# Reading a helical minibinder against 5-hydroxyisourate hydrolase, one mutant at a time

The most distinctive residue of this site is an aspartate in a loop of the target, followed directly by two leucines and two prolines. A negative charge beside a greasy patch asks two different things of a binder at once. The target is 5-hydroxyisourate hydrolase from core chlorophytes (green algae), an enzyme of urate breakdown, and the chain used here may be only one domain of it.

Target sequence: MFGGAGEPGPPPAPAAAARADAPPLRSPITTHVLDTCLGRPAPGVGVTLARLAPGSAAAWELVAAGATNRDGRIPDLLPPADWVQPGHYRITFDVAEYQARCAAEQPAFFGPAASGGPARRFYPSVSVEFEIQPQQAREHFHVPLTWNPFGYSTYRGS

The aspartate is Asp76, and Leu77, Leu78, Pro79 and Pro80 follow it. Next to this loop, the strand residues Leu62, Val63, Ala64 and Ala65 offer a mostly nonpolar surface, with Glu61 at one end. Farther along the site lie Gly44, Glu97 and Arg101.

The binder is an 88-residue helical minibinder.

Starting design: GEELSEEEREALRREARELLRKAAEALERYARSSSPSERRNQAYRAKRYYHRAYQIAARVGGEELRELAQAAARELYEVAKEEARASQ

In silico complex, binder last:
């Protein structure tokens, strides 16, 4: 009466058996940054993805890094796969650098930082923590950011 | 799931370390190049080598390999930002 009721360990890397009819694999964790101040996808935003080391409360290991493209996305943040390592993740957006660059590119719109308008920095960065449970390792995780100098939101997308 | 012997795990760790060395070489060539197309190519090569090493590391583990991979990812972050700005 010994059933395999326990949690299986993480599967090995998926065998590449891609057929022409199968949908292509993509990064199992994706993001999209929308600039709601300028009303466009946010290009060139630095993004890091970290995972908390097993057995640690505070040791973050960097597992991926990139910058958003013209569509505000990083399609190859992680290698394409139908499996993702379970764990406690943190995705971080370098919004301050992006904001400063936008203000330099459009100084008439942004005005001086001292004026308290959209050039004034409030968010040095934005970090979002999320967990991937072992049972979810074959799900896709889309973690987008809508951002402007005065507020942001995030949610689990698809 | 298929289990790996310790000999197989160590062979994969050697392969992953070699991939990370190749990523570092591509990043060095990136830093020395003034050609926009060559810089873009070397950045892409470095990322591909890193991704292959990451997939191995996720399977077999190892603290030294994790440290090497984190160093590579930090360099790729800076390169990715530079390349994204160059394409603006």
């Amino acid at each position: 009466m010994f059933g395999g009721a326990g949690e299986p360990g993480p599967p090995p890397a998926p065998a590449a058996a891609a057929r022409a009819d199968a949908p292509p694999l993509r990064s199992p964790i994706t993001t999209h940054v929308l600039d709601t101040c300028l009303g466009r996808p946010a290009p060139g935003v630095g993004v890091t993805l970290a995972r908390l080391a097993p057995g640690s409360a505070a040791a973050w290991e960097l597992v991926a890094a990139g910058a958003t493209n013209r569509d505000g996305r990083i399609p190859d943040l992680l290698p394409p796969a139908d499996w993702v390592q379970p764990g406690h993740y943190r995705i971080t957006f370098d919004v301050a650098e992006y904001q400063a660059r936008c203000a330099a590119e459009q100084p008439a719109f942004f005005g001086p930082a001292a004026s308290g308008g959209p050039a004034r920095r409030f968010y040095p960065s934005v970090s979002v923590e999320f967990e991937i449970q072992p049972q979810q390792a074959r799900e896709h995780f889309h973690v987008p950011l809508t951002w402007n100098p005065f507020g942001y939101s995030t949610y689990r997308g698809s | 799931g298929e289990e790996l012997s310790e000999e197989e795990r160590e062979a994969l760790r050697r392969e992953a370390r070699e991939l990370l060395r190749k990523a570092a070489e591509a990043l060095e060539r990136y830093a020395r190049s003034s050609s926009p197309s060559e810089r873009r190519n070397q950045a892409y090569r470095a990322k591909r080598y890193y991704h292959r090493a990451y997939q191995i590391a996720a399977r077999v583990g190892g603290e030294e390999l994790r440290e090497l991979a984190q160093a590579a990812a930090r360099e790729l972050y800076e390169v990715a930002k530079e390349e994204a700005r160059a394409s603006q």

Its second helix faces the Asp76 loop through Lys47, His51 and Tyr54. Its third helix runs along the strands, with Gln70, Ala73, Tyr77 and Ala80 facing the target and Arg85 near Glu97. Every structure and every outcome below is computed from predicted models of the interface, not measured, so whether any of these designs really binds is unknown. Each mutant is compared with the parent, the best design so far.

## 1. Q88M

Q88M swaps a polar side chain for a nonpolar one in the loop at the binder's end, and the modelled interaction stays about the same. The parent is kept. Gln88 packs against the target's Pro43, and Met88 does too. Elsewhere, His51 loses its hydrogen bond to the backbone of Asp76. Contact with a proline probably doesn't depend on the amide group of Gln88, which would fit the flat result.

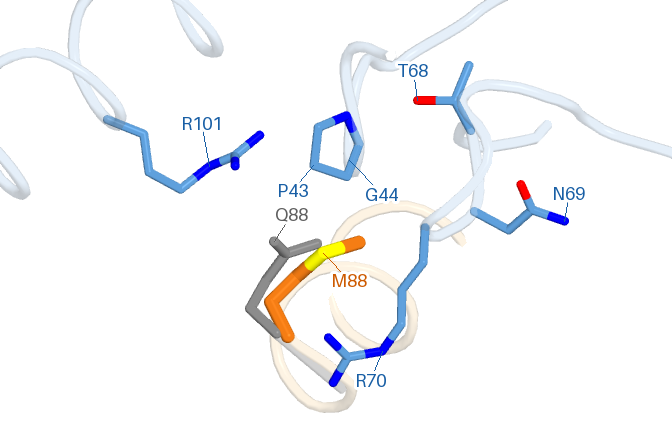
Close-up of Q88M near Pro43 and Arg101, with the old side chain in gray, the new one in orange and the target's residues in blue. Here and below, any dashes link polar atoms that lie close in one sampled model; the text counts only contacts that most of the models share.

## 2. H51Q

With H51Q, in the second helix, the modelled interaction gets much weaker, and the parent stays. His51 hydrogen-bonds to the backbone of Asp76 and packs against Asp76, Leu78 and Pro79. Gln51 keeps the hydrogen bond but packs only on Pro79. The binder also shifts on the target, and Tyr54 loses Leu78 and Pro79. A likely reason is that glutamine has no aromatic ring to cover this nonpolar part of the loop.

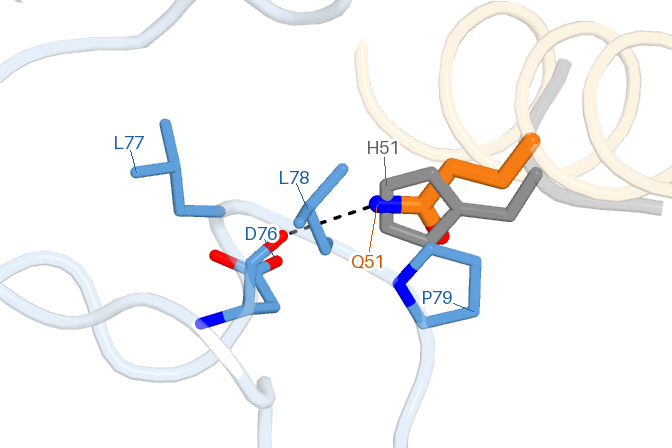
Close-up of H51Q beside Asp76, Leu77, Leu78 and Pro79.

## 3. A73L/A80L

The double mutant A73L/A80L enlarges two alanines on the third helix, and the modelled interaction gets stronger. It becomes the new parent. Ala73 touches only Leu62, whereas Leu73 covers Leu62, Val63, Ala64 and Ala65. Position 80 packs on Gly66 before and after. Nearby, Ala84 now reaches Ala67, and Arg85 hydrogen-bonds to the backbone of Gly44, while His51 loses its contacts with Asp76. The larger nonpolar side chain at 73 plausibly suits the strand, but the two mutations are not separated.

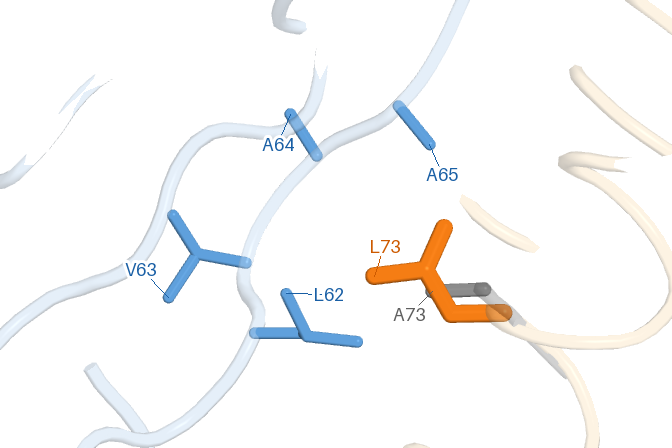
Close-up of A73L over Leu62, Val63, Ala64 and Ala65.

## 4. R59V/L73H

R59V/L73H makes the modelled interaction much weaker, so the parent is unchanged. Arg59, on the second helix, has only a faint contact with Pro10, and Val59 has no lasting one. His73 is more puzzling: it still packs on Leu62, Val63, Ala64 and Ala65, and it adds a hydrogen bond to the backbone of Ala65. However, the binder shifts and Tyr54 again loses Leu78 and Pro79, while Lys81 gains a salt bridge with Asp94. The contacts at position 73 alone don't explain the drop; a polar ring on a nonpolar patch may be part of it.

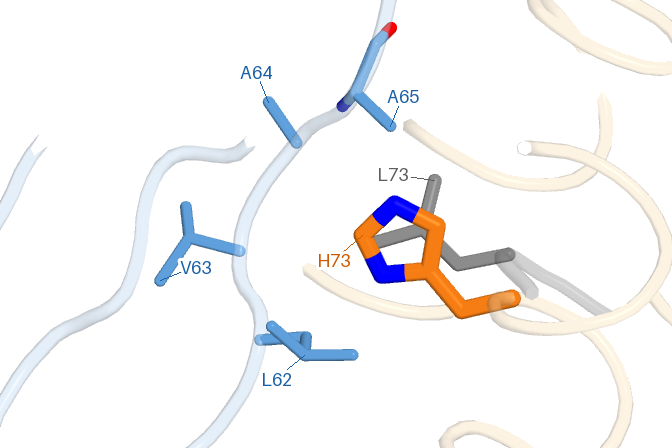
Close-up of L73H against Leu62, Val63, Ala64 and Ala65.

## 5. Q70V/L73W

In Q70V/L73W, two neighbouring positions on the third helix change, and the modelled interaction gets much weaker. The parent stands. Gln70 packs on Glu61 and Leu62 and hydrogen-bonds to the backbone of Leu62, while Leu73 covers the strand from Leu62 to Ala65. For the mutant, the prediction doesn't settle on a trustworthy placement, so no new contacts can be read. Tryptophan is much bulkier than leucine and may not fit where Leu73 does, though Q70V could equally contribute.

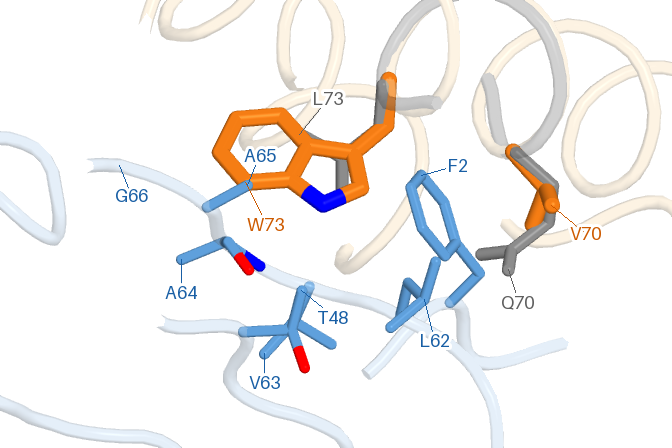
Close-up of Q70V and L73W near Leu62, Val63 and Ala64, with the mutant laid onto the parent's pose.

## 6. L73V/R85E

L73V/R85E weakens the modelled interaction, and the parent is retained. Val73 keeps Leu62 and Ala64 but loses Val63 and Ala65. At the far end of the helix, Arg85 forms a salt bridge with Glu97, despite lying near the like-charged Arg101, and hydrogen-bonds to the backbone of Gly44. Glu85 reverses the pattern: it pairs with Arg101, sits near the like-charged Glu97 and loses the Gly44 bond. Since one salt bridge replaces another, the smaller Val73 and the lost hydrogen bond are both reasonable suspects.

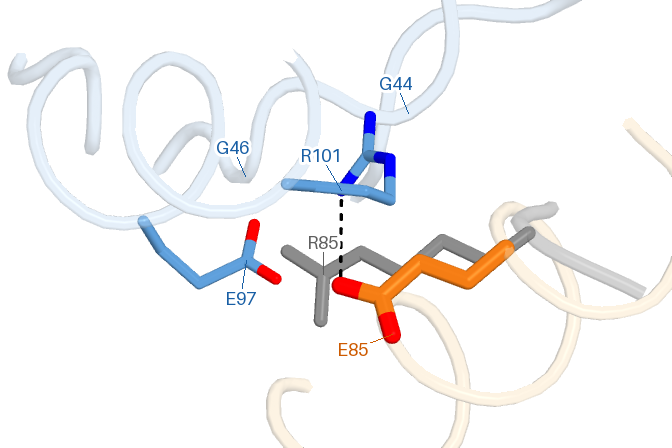
Close-up of R85E between Glu97 and Arg101, with Gly44 and Gly46 nearby.

## 7. Y50Q/Y54A

Y50Q/Y54A removes two aromatic rings from the second helix, yet the modelled interaction holds about level. The parent is not replaced. Tyr50 makes only slight contact with Leu62 and Val63, and Gln50 makes none that lasts. Tyr54 packs on Phe2, Val63, Leu78 and Pro79, whereas Ala54 has just a faint contact with Leu62. The binder shifts: His51 now packs on Ala64 and hydrogen-bonds to the backbone of Ala65, and Lys81 pairs with Asp94. These new contacts may offset the lost ones.

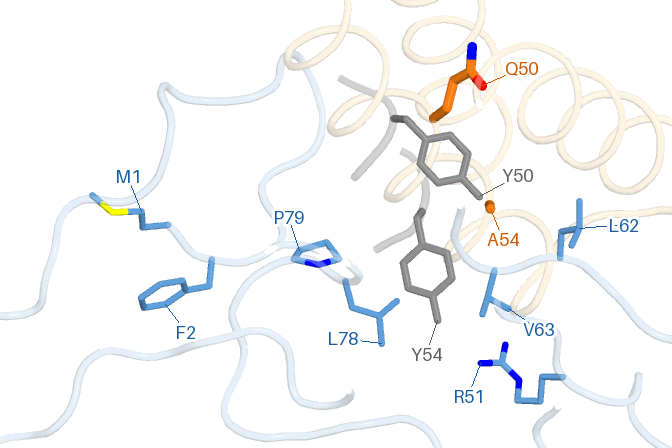
Close-up of Y50Q and Y54A near Phe2, Val63, Leu78 and Pro79.

## 8. Q70D

Q70D, a single mutation on the third helix, leaves the modelled interaction about the same, and the parent remains. Gln70 packs on Glu61 and Leu62 and hydrogen-bonds to the backbone of Leu62. Asp70 keeps only a light touch on Leu62, while the binder's Arg74 gains packing there. That gain may compensate, but the contacts don't fully show why so much can be lost at position 70 at so little cost.

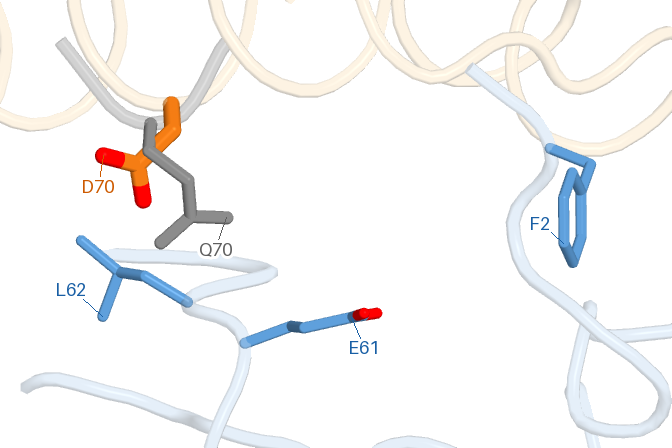
Close-up of Q70D beside Phe2, Glu61 and Leu62.

## 9. R66M/L80I

R66M/L80I makes the modelled interaction weaker, and the parent carries on. Arg66 packs on Phe2 and forms a salt bridge with Glu61; Met66 has no stable contact. Ile80 keeps Gly66 and adds Ala67, although Ala84 loses Ala67. Tyr77 also gains a hydrogen bond to the backbone of Val47. The uncharged methionine cannot pair with Glu61, which is a likely cost, but the mutations are not tested apart.

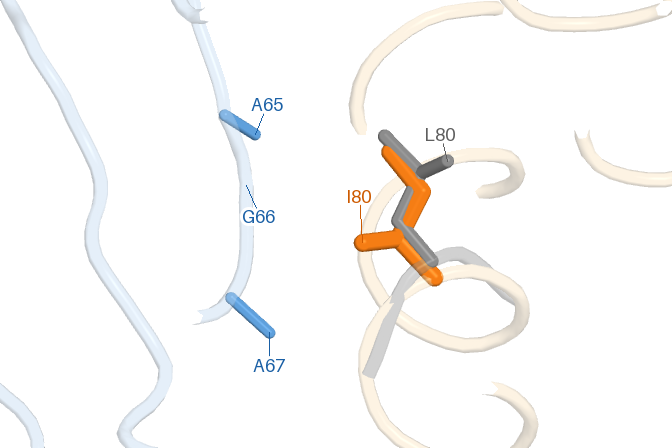
Close-up of L80I near Ala65, Gly66 and Ala67.

## 10. K47E/A57S

K47E/A57S, both on the second helix, leaves the modelled interaction much weaker, so the parent stays in place. Lys47 forms a salt bridge with Asp76, packs on it and hydrogen-bonds to its backbone, while Ala57 packs on Phe2. The mutant has no dependable predicted placement, so its contacts cannot be described. Glutamate would bring a negative charge toward the negative Asp76, a probable source of trouble, with any share from A57S unknown.

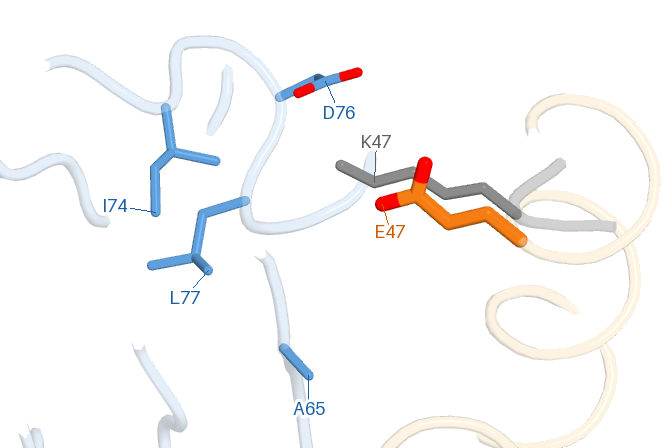
Close-up of K47E near Ile74, Asp76 and Leu77, with the mutant laid onto the parent's pose.

## 11. H51V/R59Y

H51V/R59Y gives a much weaker modelled interaction, and the parent survives. In this parent, His51 packs on Leu78 and Pro79; Val51 keeps only Pro79. Tyr59 does gain contacts, packing on Pro12, Ala13 and Pro14 where Arg59 barely meets Pro10. Those additions don't rescue the mutant. Valine is smaller than histidine and covers less of the loop, which may matter here, but the pair leaves the cause open.

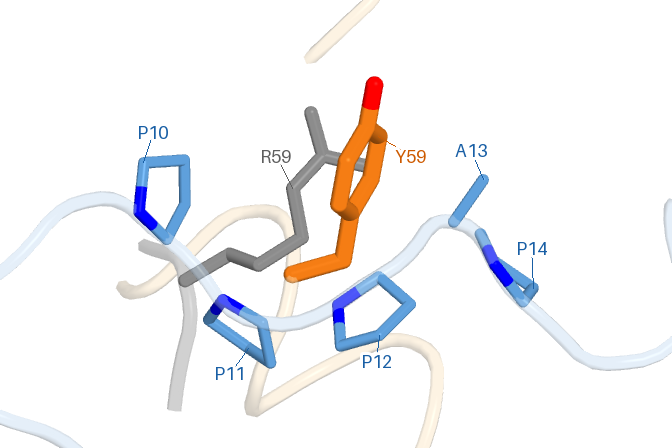
Close-up of R59Y along Pro10, Pro12, Ala13 and Pro14.

## 12. R66W/L73T

For R66W/L73T, the modelled interaction becomes weaker, and the parent is kept. Trp66 packs on Val63 but gives up Phe2 and the salt bridge with Glu61. Thr73 still meets Leu62, Ala64 and Ala65 but loses Val63. The binder shifts, with Arg74 gaining Leu62 as Gln70 loses it, and Lys81 pairing with Asp94. Losing the positive charge opposite Glu61 is one plausible cost; the smaller, more polar threonine may be another.

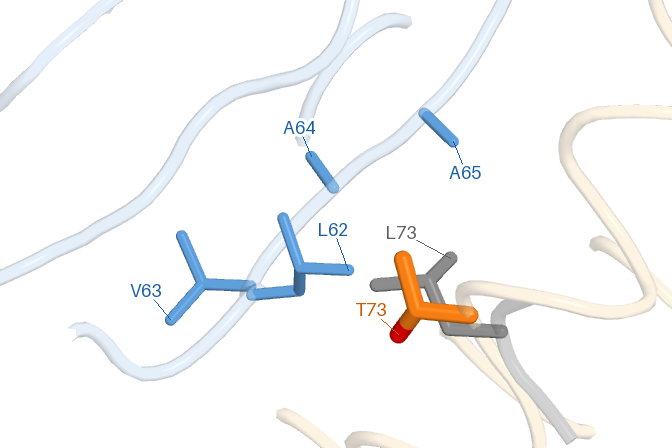
Close-up of L73T over Leu62, Val63, Ala64 and Ala65.

## 13. K47L/Q88E

K47L/Q88E results in a much weaker modelled interaction, and the parent is unchanged. Lys47 holds Asp76 as before, and Gln88 packs on Pro43. Again the prediction offers no reliable position for the mutant, so there are no new contacts to compare. Leucine carries no charge to pair with Asp76, which probably hurts, though Q88E may also play a part.

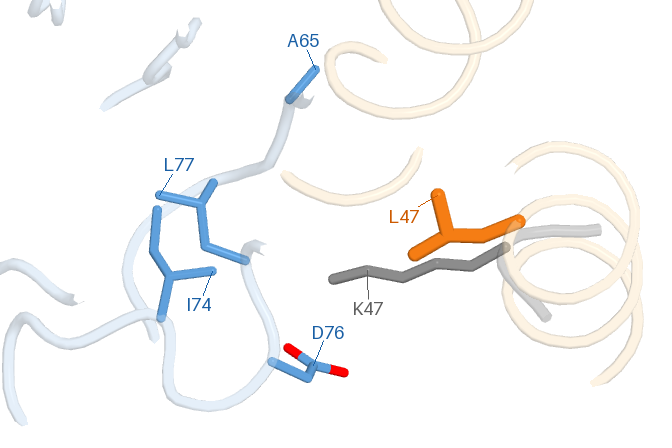
Close-up of K47L near Ile74, Asp76 and Leu77, with the mutant laid onto the parent's pose.

## 14. Q70S

Q70S shortens a polar side chain on the third helix, and the modelled interaction gets stronger. This mutant becomes the parent. Ser70 keeps both the hydrogen bond to the backbone of Leu62 and the packing on Leu62, giving up only Glu61. Around it, Tyr50 now packs on Val63, and Arg66 packs on Pro54 while coming near the like-charged Arg51. Serine appears to be small enough to fit closely yet polar enough to keep the hydrogen bond.

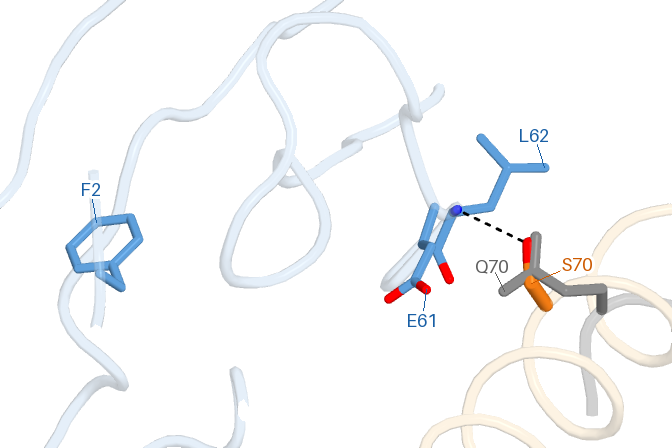
Close-up of Q70S beside Phe2, Glu61 and Leu62.

## 15. H51Q/A58Q

H51Q/A58Q, on the second helix, weakens the modelled interaction, and the parent is not displaced. His51 here hydrogen-bonds to the backbone of Leu77 and packs on Leu78 and Pro79. Gln51 bonds to the backbone of Asp76 instead and keeps only Pro79. Gln58 makes faint contacts with Phe2, Gly3, Trp83 and the target's Gln85, little more than Ala58 has. Tyr50 loses Val63, and Arg66 loses a salt bridge with Glu7. The missing aromatic ring at 51 is again a likely factor.

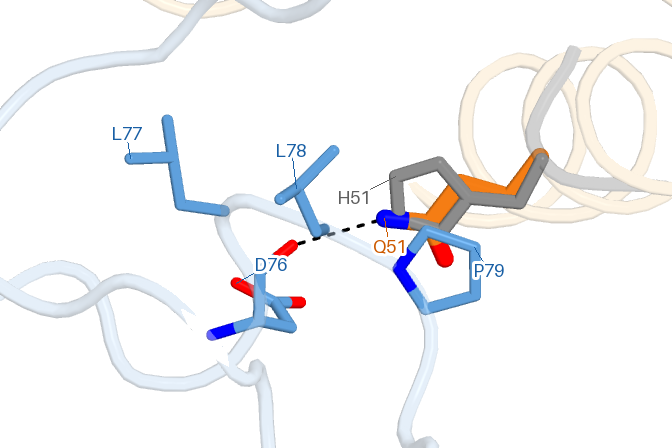
Close-up of H51Q beside Asp76, Leu77, Leu78 and Pro79.

## The final design

The best design is the last parent, which carries A73L, A80L and Q70S. Its modelled interaction is much stronger than that of the starting design, and its predicted interface is confident.

Final design: GEELSEEEREALRREARELLRKAAEALERYARSSSPSERRNQAYRAKRYYHRAYQIAARVGGEELRELASAALRELYEVLKEEARASQ

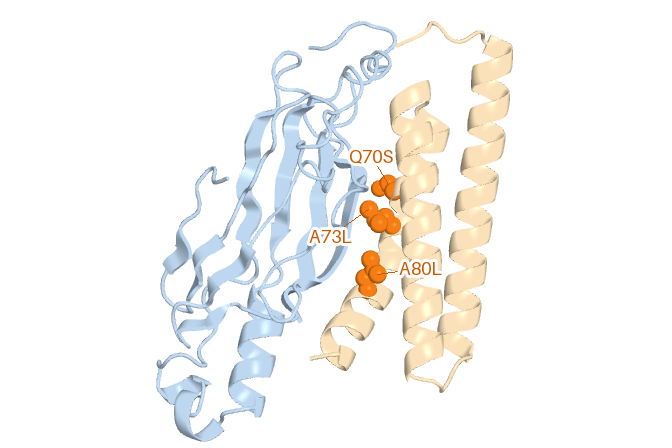
The whole final complex, with the target in pale blue, the binder in pale orange and the side chains that differ from the start as orange spheres.

## What this target wants from a binder

The predictions favor a positive charge at position 47, facing Asp76. Both replacements, glutamate and leucine, fare much worse, though each comes with a second mutation. At 51 they favor histidine, whose ring covers Leu78 and Pro79: glutamine does much worse alone, and valine does so in a pair.

Along the strand, position 73 favors leucine. Histidine, tryptophan, valine and threonine all appear in weaker mutants, always with a partner mutation, so the pattern is consistent but not proven. Position 70 favors a small polar side chain: serine helps by itself, while aspartate changes little.

Arginine at 66, paired with Glu61, looks worth keeping, since methionine and tryptophan both appear in weaker pairs. Arginine at 85 matches Glu97, but its value is not isolated, and neither is that of leucine at 80. Positions 50 and 54 seem more forgiving, at least when changed together, and position 88 accepts methionine.

What to avoid is removing the charge opposite Asp76, trading the ring at 51 for a side chain that covers less, and counting contacts as if more were always better. His73 and Tyr59 both gain contacts in mutants that are predicted to be much weaker.